The binder covers a largely helical surface on the carrier domain of nonribosomal peptide synthetase 2 from Cochliobolus heterostrophus. Charged and polar side chains are mixed there with a few nonpolar ones, and loop residues lie alongside. The binder is an antibody Fv.

Target sequence: ELLSQWERDVSQLLIRMLATSSDKLKRTSSFFNLGIDSVSAIRFCSELRKAGLGDYSVSEVLKHPSIASLASLKKLQS

Starting Fv: VH: EVQLVESGGGLVQPGGSLRLSCAASGLTLRRHVMSWVRQAPGKGLEWVSVFDDDRNTNNADSVKGRFTISRDNSKNTLYLQMNSLRAEDTAVYYCARLNILLGLDVWGQGTTVTVSS VL: DIQMTQSPSSLSASVGDRVTITCRASQSIRNDLNWYQQKPGKAPKLLIYAASSLQSGVPSRFSGSGSGTDFTLTISSLQPEDFAIYYCQEFDDEDEPLTFGPGTKVDIK

Co-folded model of the target and the binder:
């Protein structure tokens, strides 16, 4: 399935942050199964902002714990 | 349109001080990691300093203890305070955004510092 | 400290030529390698990030490859506007400081 540029960029951040591989990360993969918890969600939100990918609260990340779900919030992208 | 505009360069004697400014428009500096990069005449690029926030700054070894990076959020302006200047600090100084995924993705036009007797 | 080298230091090529520039890191930096283009009198411009990802707006004749210690920038068909100096840069948030290569000057023959 084709990923948007935003989804590709978020995938790259997660691969780096979680030391995982592109083969294991799908747009529907649960952030929790990839190892994100409430503490690392704070870091993830900060990294999304510093990568220019949007302002997300920790609550939004925890309630939308996949790339696909987070994309559904329709925040301003790119 | 995102713009970074450096200013404050000029001619200064060795041992002198100078403060460079980088005014941002279309970009809110407090939300981003910012950097200074310099280029001596006819030479390559050299990273100088990075500002993440007040507790997370770093300077290259060549300028450590002499240069201080800072930011004034109310003026949306990044600064580089340069003290104890030496001839080898002569360069064009660029302000740039450090996108943690992309690298240095937005650059200013540069301001020239000449350190000479 | 990571040392970056580039080869060649300069080259001349004709419009339409395939041009290859290499960058080597003194230790593994995985794919944390960027390429920048700097035209005379201008600020540098990001071309490639993460070793092989093309920045938005960069022509497709530019490509990057490599991982670990050895990296390559390729221009598949050199154009007159590609006259510039090309810099690699290590970009690893775990290593300090951020380090540029010495640059490769590309002249049009």
């Amino acid at each position: 399935e084709l990923l948007s540029q935003w989804e590709r960029d978020v995938s790259q951040l997660l691969i780096r942050m979680l030391a995982t591989s592109s083969d294991k990360l799908k747009r529907t993969s649960s952030f929790f199964n990839l190892g994100i918890d409430s503490v690392s969600a704070i870091r993830f939100c900060s990294e999304l902002r510093k990568a220019g990918l949007g302002d997300y609260s920790v609550s939004e990340v925890l309630k939308h714990p996949s790339i696909a779900s987070l994309a559904s919030l329709k925040k301003l992208q790119s | 349109e995102v713009q970074l505009v450096e200013s404050g360069g000029g001619l200064v004697q060795p041992g002198g001080s100078l403060r460079l400014s980088c005014a941002a428009s279309g970009l809110t500096l407090r939300r981003h990691v910012m950097s200074w990069v310099r280029q001596a005449p006819g030479k390559g690029l050299e990273w100088v300093s990075v500002f993440d926030d007040d507790r997370n700054t770093n300077n290259a070894d060549s300028v450590k203890g002499r240069f201080t990076i800072s930011r004034d959020n109310s003026k949306n302006t990044l600064y580089l305070q340069m003290n104890s200047l030496r001839a080898e600090d002569t360069a064009v100084y660029y302000c740039a955004r450090l996108n943690i995924l992309l690298g240095l993705d937005v650059w200013g036009q540069g301001t020239t510092v000449t350190v000479s007797s | 400290d990571i040392q970056m080298t580039q080869s060649p230091s300069s080259l001349s090529a004709s419009v339409g030529d395939r041009v290859t520039i290499t960058c080597r890191a003194s230790q593994s930096i995985r794919n944390d390698l960027n390429w920048y283009q700097q035209k005379p009198g201008k600020a540098p411009k990001l071309l490639i990030y993460a070793a092989s990802s093309l920045q938005s707006g960069v022509p497709s004749r530019f490509s990057g490859s490599g991982s670990g210690t050895d990296f390559t920038l390729t221009i598949s068909s050199l154009q007159p506007e590609d006259f510039a100096i090309y810099y690699c840069q290590e970009f690893d948030d775990e290593d300090e400081p951020l380090t540029f290569g010495p640059g490769t000057k590309v002249d049009i023959k």

The prefixes H: and L: mark the heavy and light chains, each numbered sequentially, and target residues carry no prefix. Every structure and every effect on binding described here is a computational prediction, not a measurement. Each mutant is built on and compared with the template, the best design so far.

## Mutant 1: H:N99A

It would seem that H:N99A leaves predicted affinity far lower. In the template, this CDR-H3 asparagine rests against A51 and hydrogen-bonds to its backbone. Alanine has no amide to make that bond, which may be why the mutant cannot be placed reliably on the target.

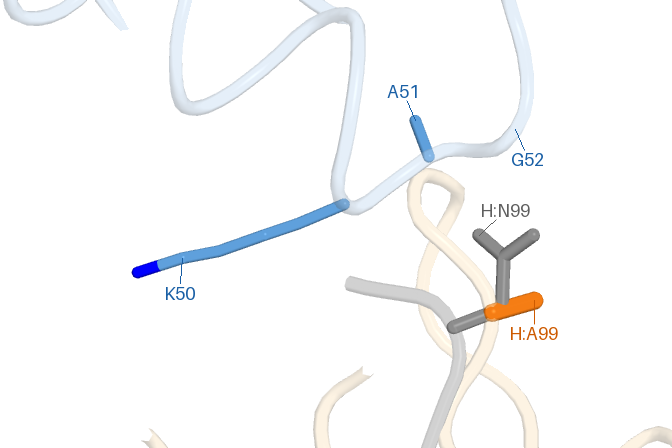
H:N99A laid onto the template pose near K50, A51 and G52, with the old side chain gray, the new one orange and target residues blue. These views use one predicted model apiece and draw its polar contacts as dashes; some don't hold up in repeat predictions, and the text doesn't count them.

## Mutant 2: H:D52L

The computed verdict on H:D52L is a large setback. H:D52, in CDR-H2, forms a salt bridge with K50. Leucine is similar in shape but uncharged, so it presumably leaves the lysine without a partner. No dependable pose emerges.

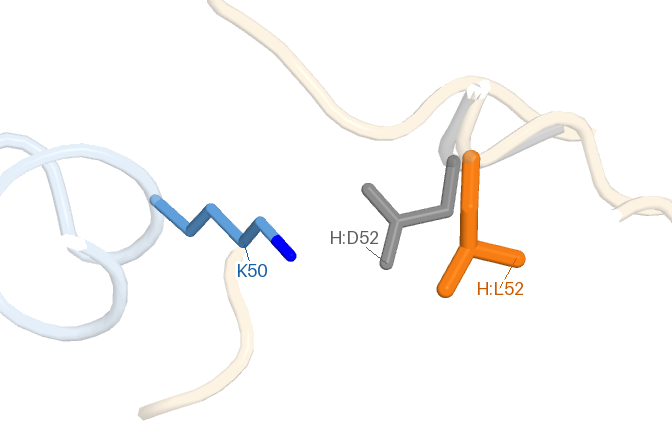
H:D52L laid onto the template pose beside K50.

## Mutant 3: H:V33I/H:L101S

Set against the template, H:V33I/H:L101S is predicted to be a much weaker binder. H:V33 in CDR-H1 lies against K50, and H:L101 in CDR-H3 against D9 and Q12. Isoleucine could crowd the first site and serine could underfill the second, but the pose is uncertain and the two effects cannot be separated.

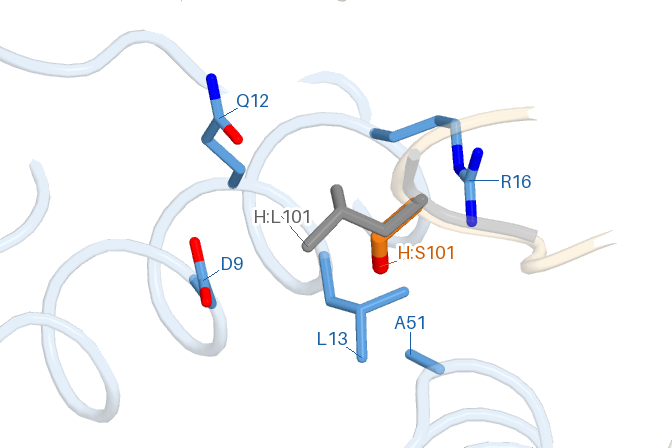
H:L101S laid onto the template pose among D9, Q12, L13, R16 and A51.

## Mutant 4: H:I100F/H:L101F

H:I100F/H:L101F appears to lower modelled affinity sharply. H:I100 nestles against E47, K50 and A51 and shares a main-chain hydrogen bond with K50, while H:L101 meets D9 and Q12. The mutant has no trustworthy pose. Adjacent aromatic rings may be too bulky here, though either mutation could be responsible.

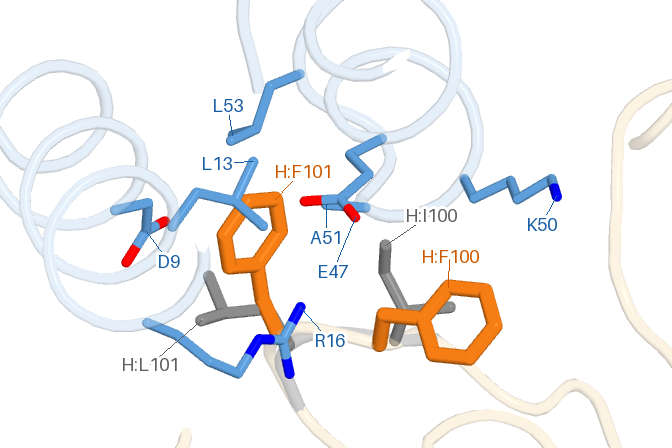
H:I100F/H:L101F laid onto the template pose near D9, L13, E47, K50 and A51.

## Mutant 5: H:I100R

In summary, H:I100R is a predicted setback. Arginine might in principle pair with E47, but no reliable pose supports this. A long, charged side chain is probably a poor substitute for the compact hydrocarbon that fits against K50 and A51.

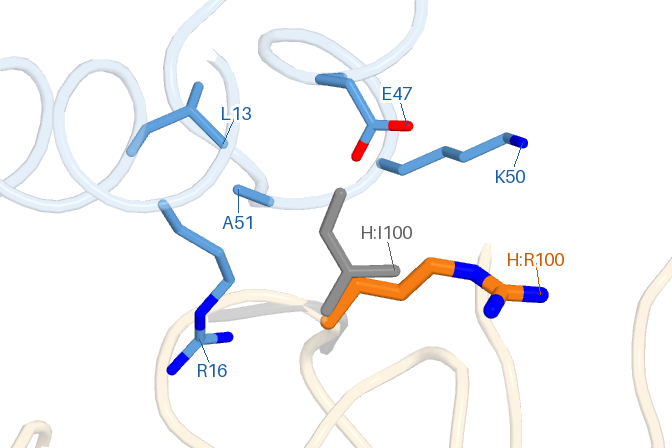
H:I100R with L13, R16, E47, K50 and A51.

## Mutant 6: H:N99Q

The H:N99Q mutant is expected to bind far more weakly than the template, and its placement is unresolved. Glutamine keeps the amide but holds it one methylene farther out. Since alanine also fares badly, the bond to the A51 backbone seems to require both the right group and the right reach.

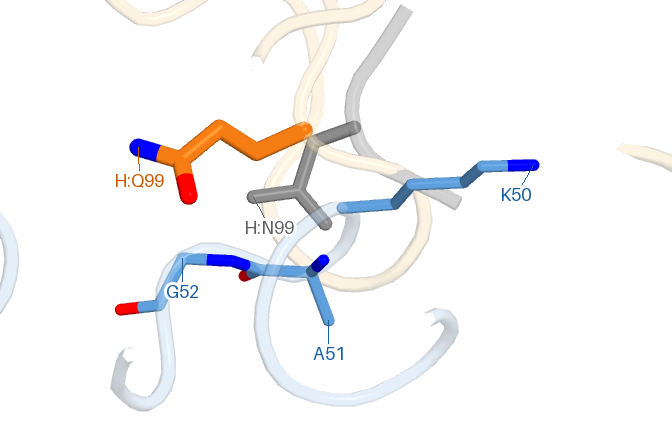
H:N99Q beside K50, A51 and G52.

## Mutant 7: H:L102Q

It would seem that H:L102Q raises predicted affinity. The CDR-H3 leucine has no lasting contact with the target, and the glutamine only grazes D9. Meanwhile the framework residue L:Y49, already hydrogen-bonded to D9, now also lies against it. A polar side chain may suit the neighborhood of this carboxylate and let the tyrosine settle closer. H:L102Q enters the template.

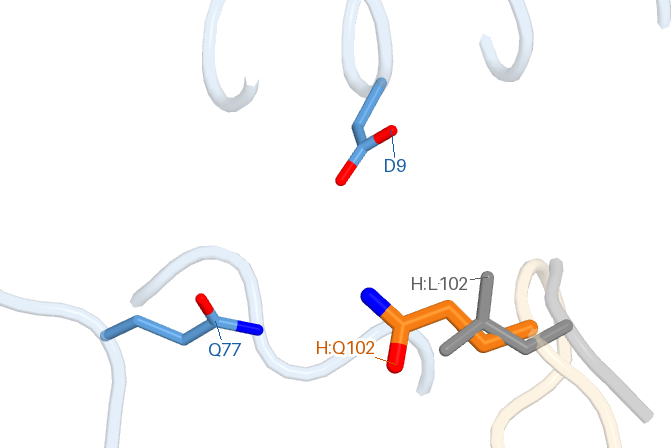
H:L102Q with D9 and Q77.

## Mutant 8: H:L101I/L:D93Y

The computed result for H:L101I/L:D93Y is an improvement. H:I101 keeps the leucine's contacts with D9 and Q12 and adds L13 and A51, nonpolar partners well suited to its branched hydrocarbon. In CDR-L3, L:D93 has no steady partner in the template, and the tyrosine just brushes R16. Nearby, L:D92 gains a salt bridge with R16, although L:E94 comes close to the like charge of E47.

Fuller packing is a plausible explanation, but this comparison cannot apportion the gain. Both mutations are carried forward.

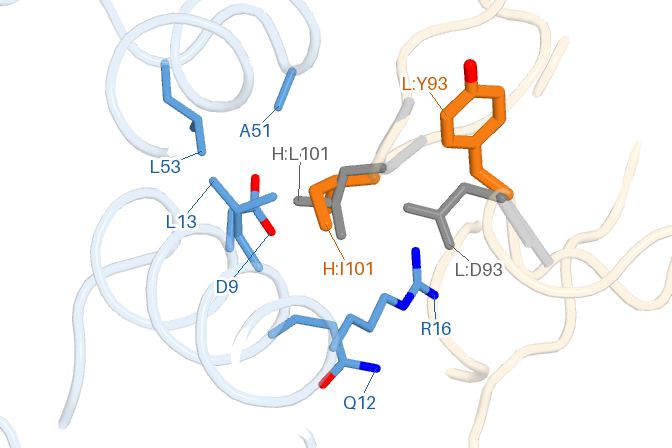
H:L101I/L:D93Y with D9, Q12, L13, R16 and A51.

## Mutant 9: L:P97S

Compared with the template, L:P97S is predicted to be a much stronger binder. Neither proline nor serine at this CDR-L3 position holds a contact with the target, so the effect appears indirect. L:E94 is no longer close to E47, and L:D92 gives up its salt bridge with R16. That arginine instead lies against L:R30 and hydrogen-bonds to L:N31, both in CDR-L1, while H:D52 fits more closely against K50.

Removing the proline ring may free the loop to take up a more favorable position. L:P97S joins the template.

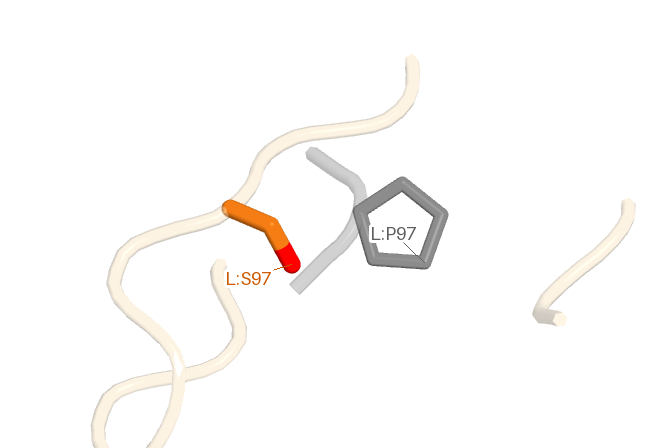
L:P97S, with no target residue close enough to be drawn.

## Mutant 10: H:R31I

H:R31I seems to leave modelled affinity lower. The CDR-H1 arginine forms a salt bridge with D55 and, despite their like charges, lies along R49, to which it also makes a backbone hydrogen bond. Isoleucine retains only the packing. The lost polar bonds apparently outweigh any relief from repulsion.

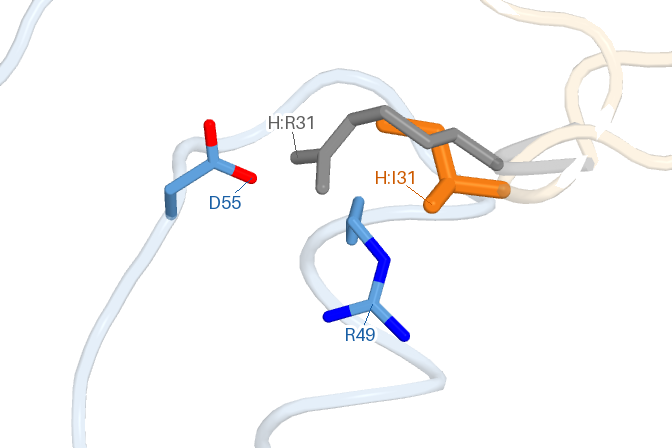
H:R31I with R49 and D55.

## Mutant 11: H:I101W

The prediction for H:I101W is a severe setback, with no credible pose. Isoleucine fits among D9, Q12, L13 and A51, and the much larger indole probably cannot. This single mutation gives direct evidence against a bulky ring at H:101, which the earlier phenylalanine pair could only suggest.

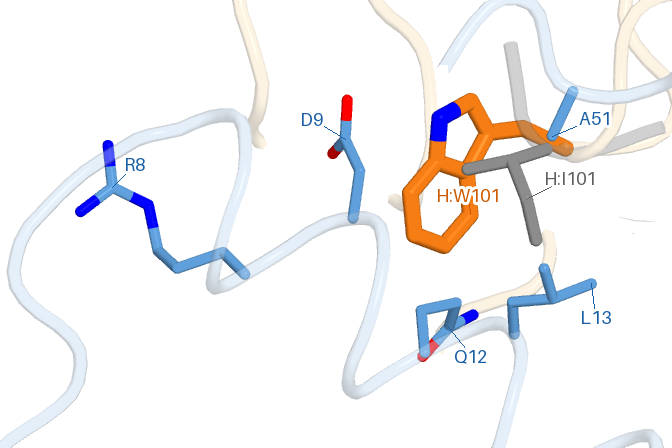
H:I101W laid onto the template pose among R8, D9, Q12, L13 and A51.

## Mutant 12: H:I101F/L:Y49W

The H:I101F/L:Y49W mutant is computed to bind far more weakly than the template. Phenylalanine puts a ring into the space H:I101 occupies beside L13 and A51. Tryptophan removes the hydroxyl of L:Y49, a residue that now hydrogen-bonds to both Q5 and D9. Either change could disrupt the fit around D9, and without a settled pose the cause remains open.

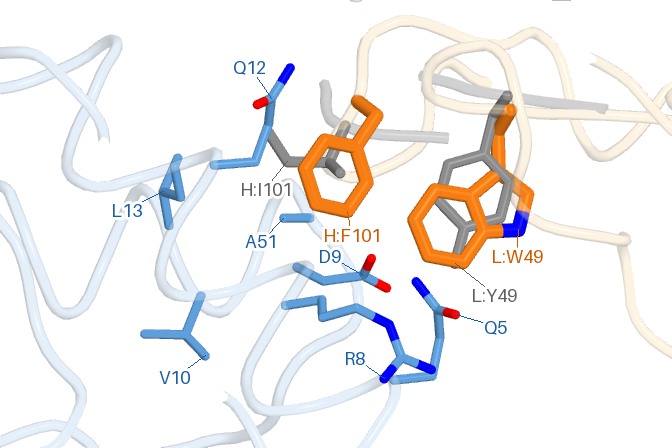
H:I101F/L:Y49W laid onto the template pose near Q5, D9, Q12, L13 and A51.

## Mutant 13: H:I100V/L:Y49F

It would seem that H:I100V/L:Y49F leaves predicted affinity much lower. Valine keeps the main-chain bond to K50 and the packing against K50 and A51, but loses the isoleucine's contacts with L13 and E47. Phenylalanine, lacking a hydroxyl, only skims Q5 and D9. R16 also changes partners, leaving L:R30 and L:N31 for the backbone of H:V100 and a contact with H:I101.

Small deletions, a methyl and a hydroxyl, thus appear costly together, though their separate shares are unknown.

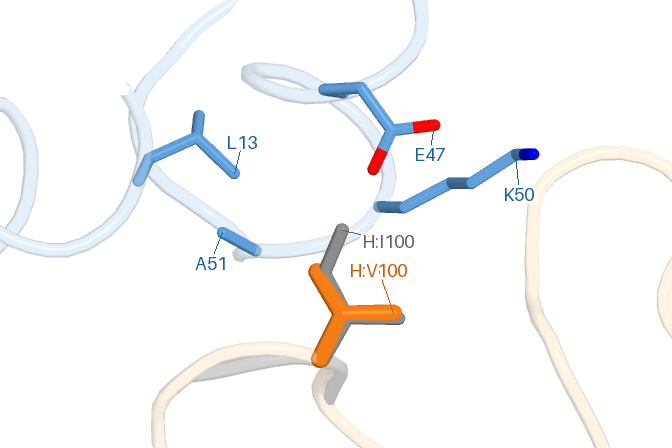
H:I100V with L13, E47, K50 and A51.

## Mutant 14: H:R31E

In summary, H:R31E is a large predicted setback. Glutamate might be expected to attract R49, but it would also face the negative charge of D55. The pose shifts, and H:E31 forms a salt bridge with K26 in place of the arginine's contacts. As with isoleucine, losing the pairing with D55 is a likely cost, here perhaps compounded by repulsion.

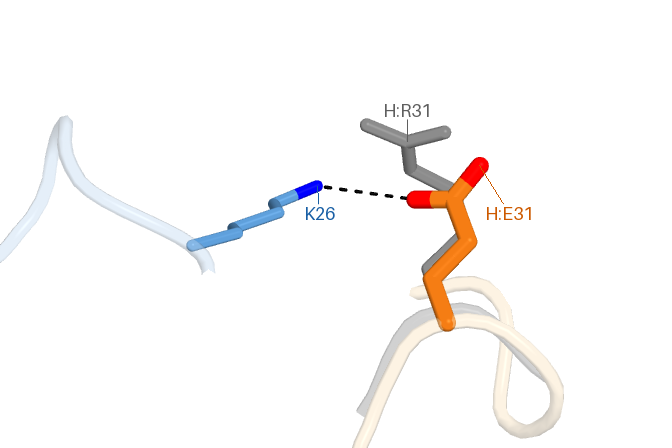
H:R31E near K26, with the template binder laid onto the mutant's pose.

## Mutant 15: H:R31N/H:I101W

Set against the template, H:R31N/H:I101W is a far weaker binder in the model and has no reliable placement. Asparagine cannot reproduce the salt bridge with D55, and tryptophan again replaces the isoleucine beside L13 and A51. Because H:I101W is very damaging alone, this mutant says little about asparagine.

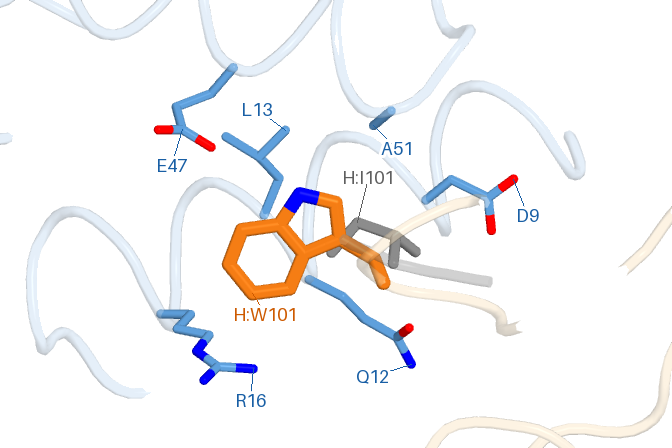
H:I101W with D9, Q12, L13, R16, E47 and A51.

## Mutant 16: L:Y93D

L:Y93D, which restores the starting residue, appears to reduce predicted affinity. In the current template, the tyrosine lies against R16 and M17 and hydrogen-bonds to R43 and E47, far more than it does when first introduced. Aspartate keeps only a contact with R16. That arginine also loses its packing against L:R30 and L:D32 and its bond to L:N31, turning to L:F91 and the H:I100 backbone.

This reversion isolates the value of tyrosine in this background. Its ring and hydroxyl seem to span a site that a short acid cannot.

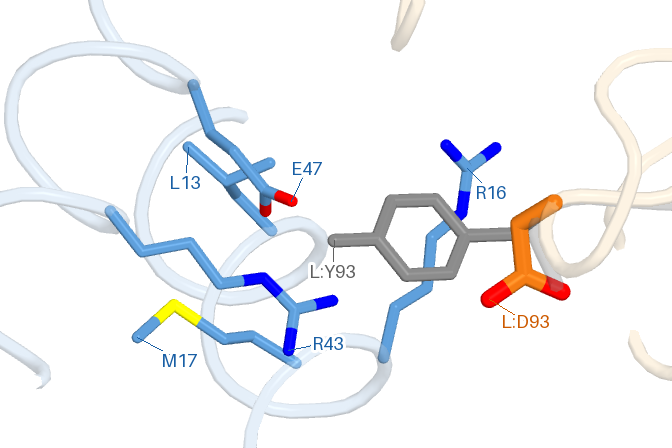
L:Y93D with L13, R16, M17, R43 and E47.

## Mutant 17: H:N99E/L:Y93I

The computed outcome of H:N99E/L:Y93I is a major setback, and the pose is undetermined. Glutamate is longer than H:N99 and lacks its amide donor for bonding to the A51 backbone. Isoleucine cannot make the bonds of L:Y93 to R43 and E47. Both concerns agree with the single mutants, but neither is isolated here.

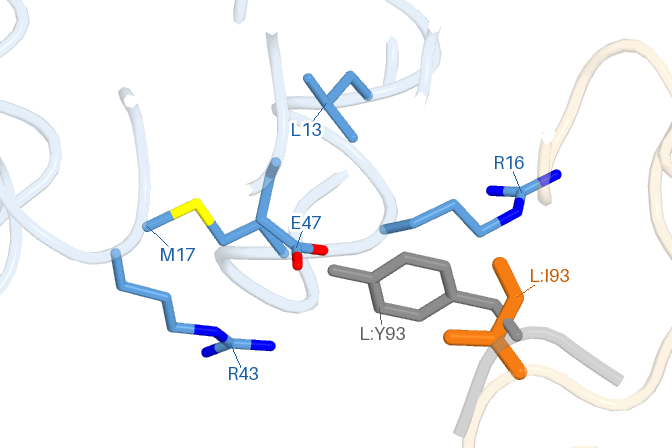
L:Y93I laid onto the template pose near L13, R16, M17, R43 and E47.

## The final design

The best design is mutant 9, which carries H:L101I/H:L102Q/L:D93Y/L:P97S. It is predicted to bind far better than the starting Fv, and its interface is modelled with confidence.

Final Fv: VH: EVQLVESGGGLVQPGGSLRLSCAASGLTLRRHVMSWVRQAPGKGLEWVSVFDDDRNTNNADSVKGRFTISRDNSKNTLYLQMNSLRAEDTAVYYCARLNIIQGLDVWGQGTTVTVSS VL: DIQMTQSPSSLSASVGDRVTITCRASQSIRNDLNWYQQKPGKAPKLLIYAASSLQSGVPSRFSGSGSGTDFTLTISSLQPEDFAIYYCQEFDYEDESLTFGPGTKVDIK

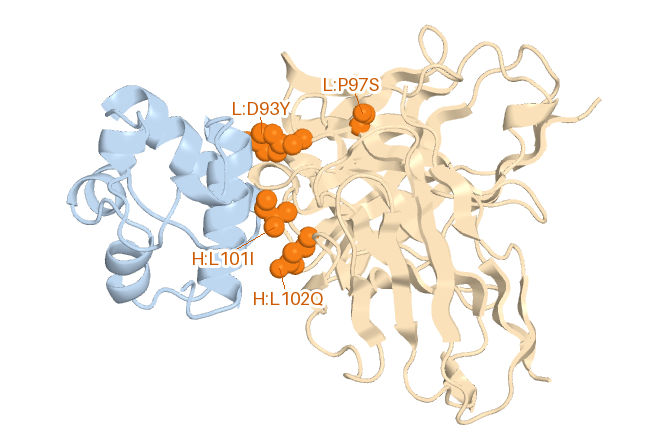
The final complex, with the target pale blue, the binder pale orange and side chains that differ from the start as orange spheres.

## What the target asks of a binder

At the center of the site, the predictions favor medium-sized aliphatic side chains: isoleucine at H:100 and H:101, against L13, A51 and their neighbors. Around them they favor closely matched polar partners. These are asparagine at H:99 for the A51 backbone, aspartate at H:52 for K50, and arginine at H:31 for D55 and R49.

On the light chain, tyrosine is preferred at L:93, where it reaches R16, M17, R43 and E47. L:Y49, bonded to Q5 and D9, also looks worth keeping, although it is changed only in double mutants. CDR-L1 completes the modelled interface around Q12 and R16. Glutamine at H:102 and serine at L:97 are favored despite little or no direct contact, probably because they help other residues settle.

The predictions argue against bulky rings at H:101, arginine at H:100, and a shorter or longer side chain at H:99. They also disfavor removing the charges at H:31 and H:52, reversing the charge at H:31, or returning aspartate to L:93.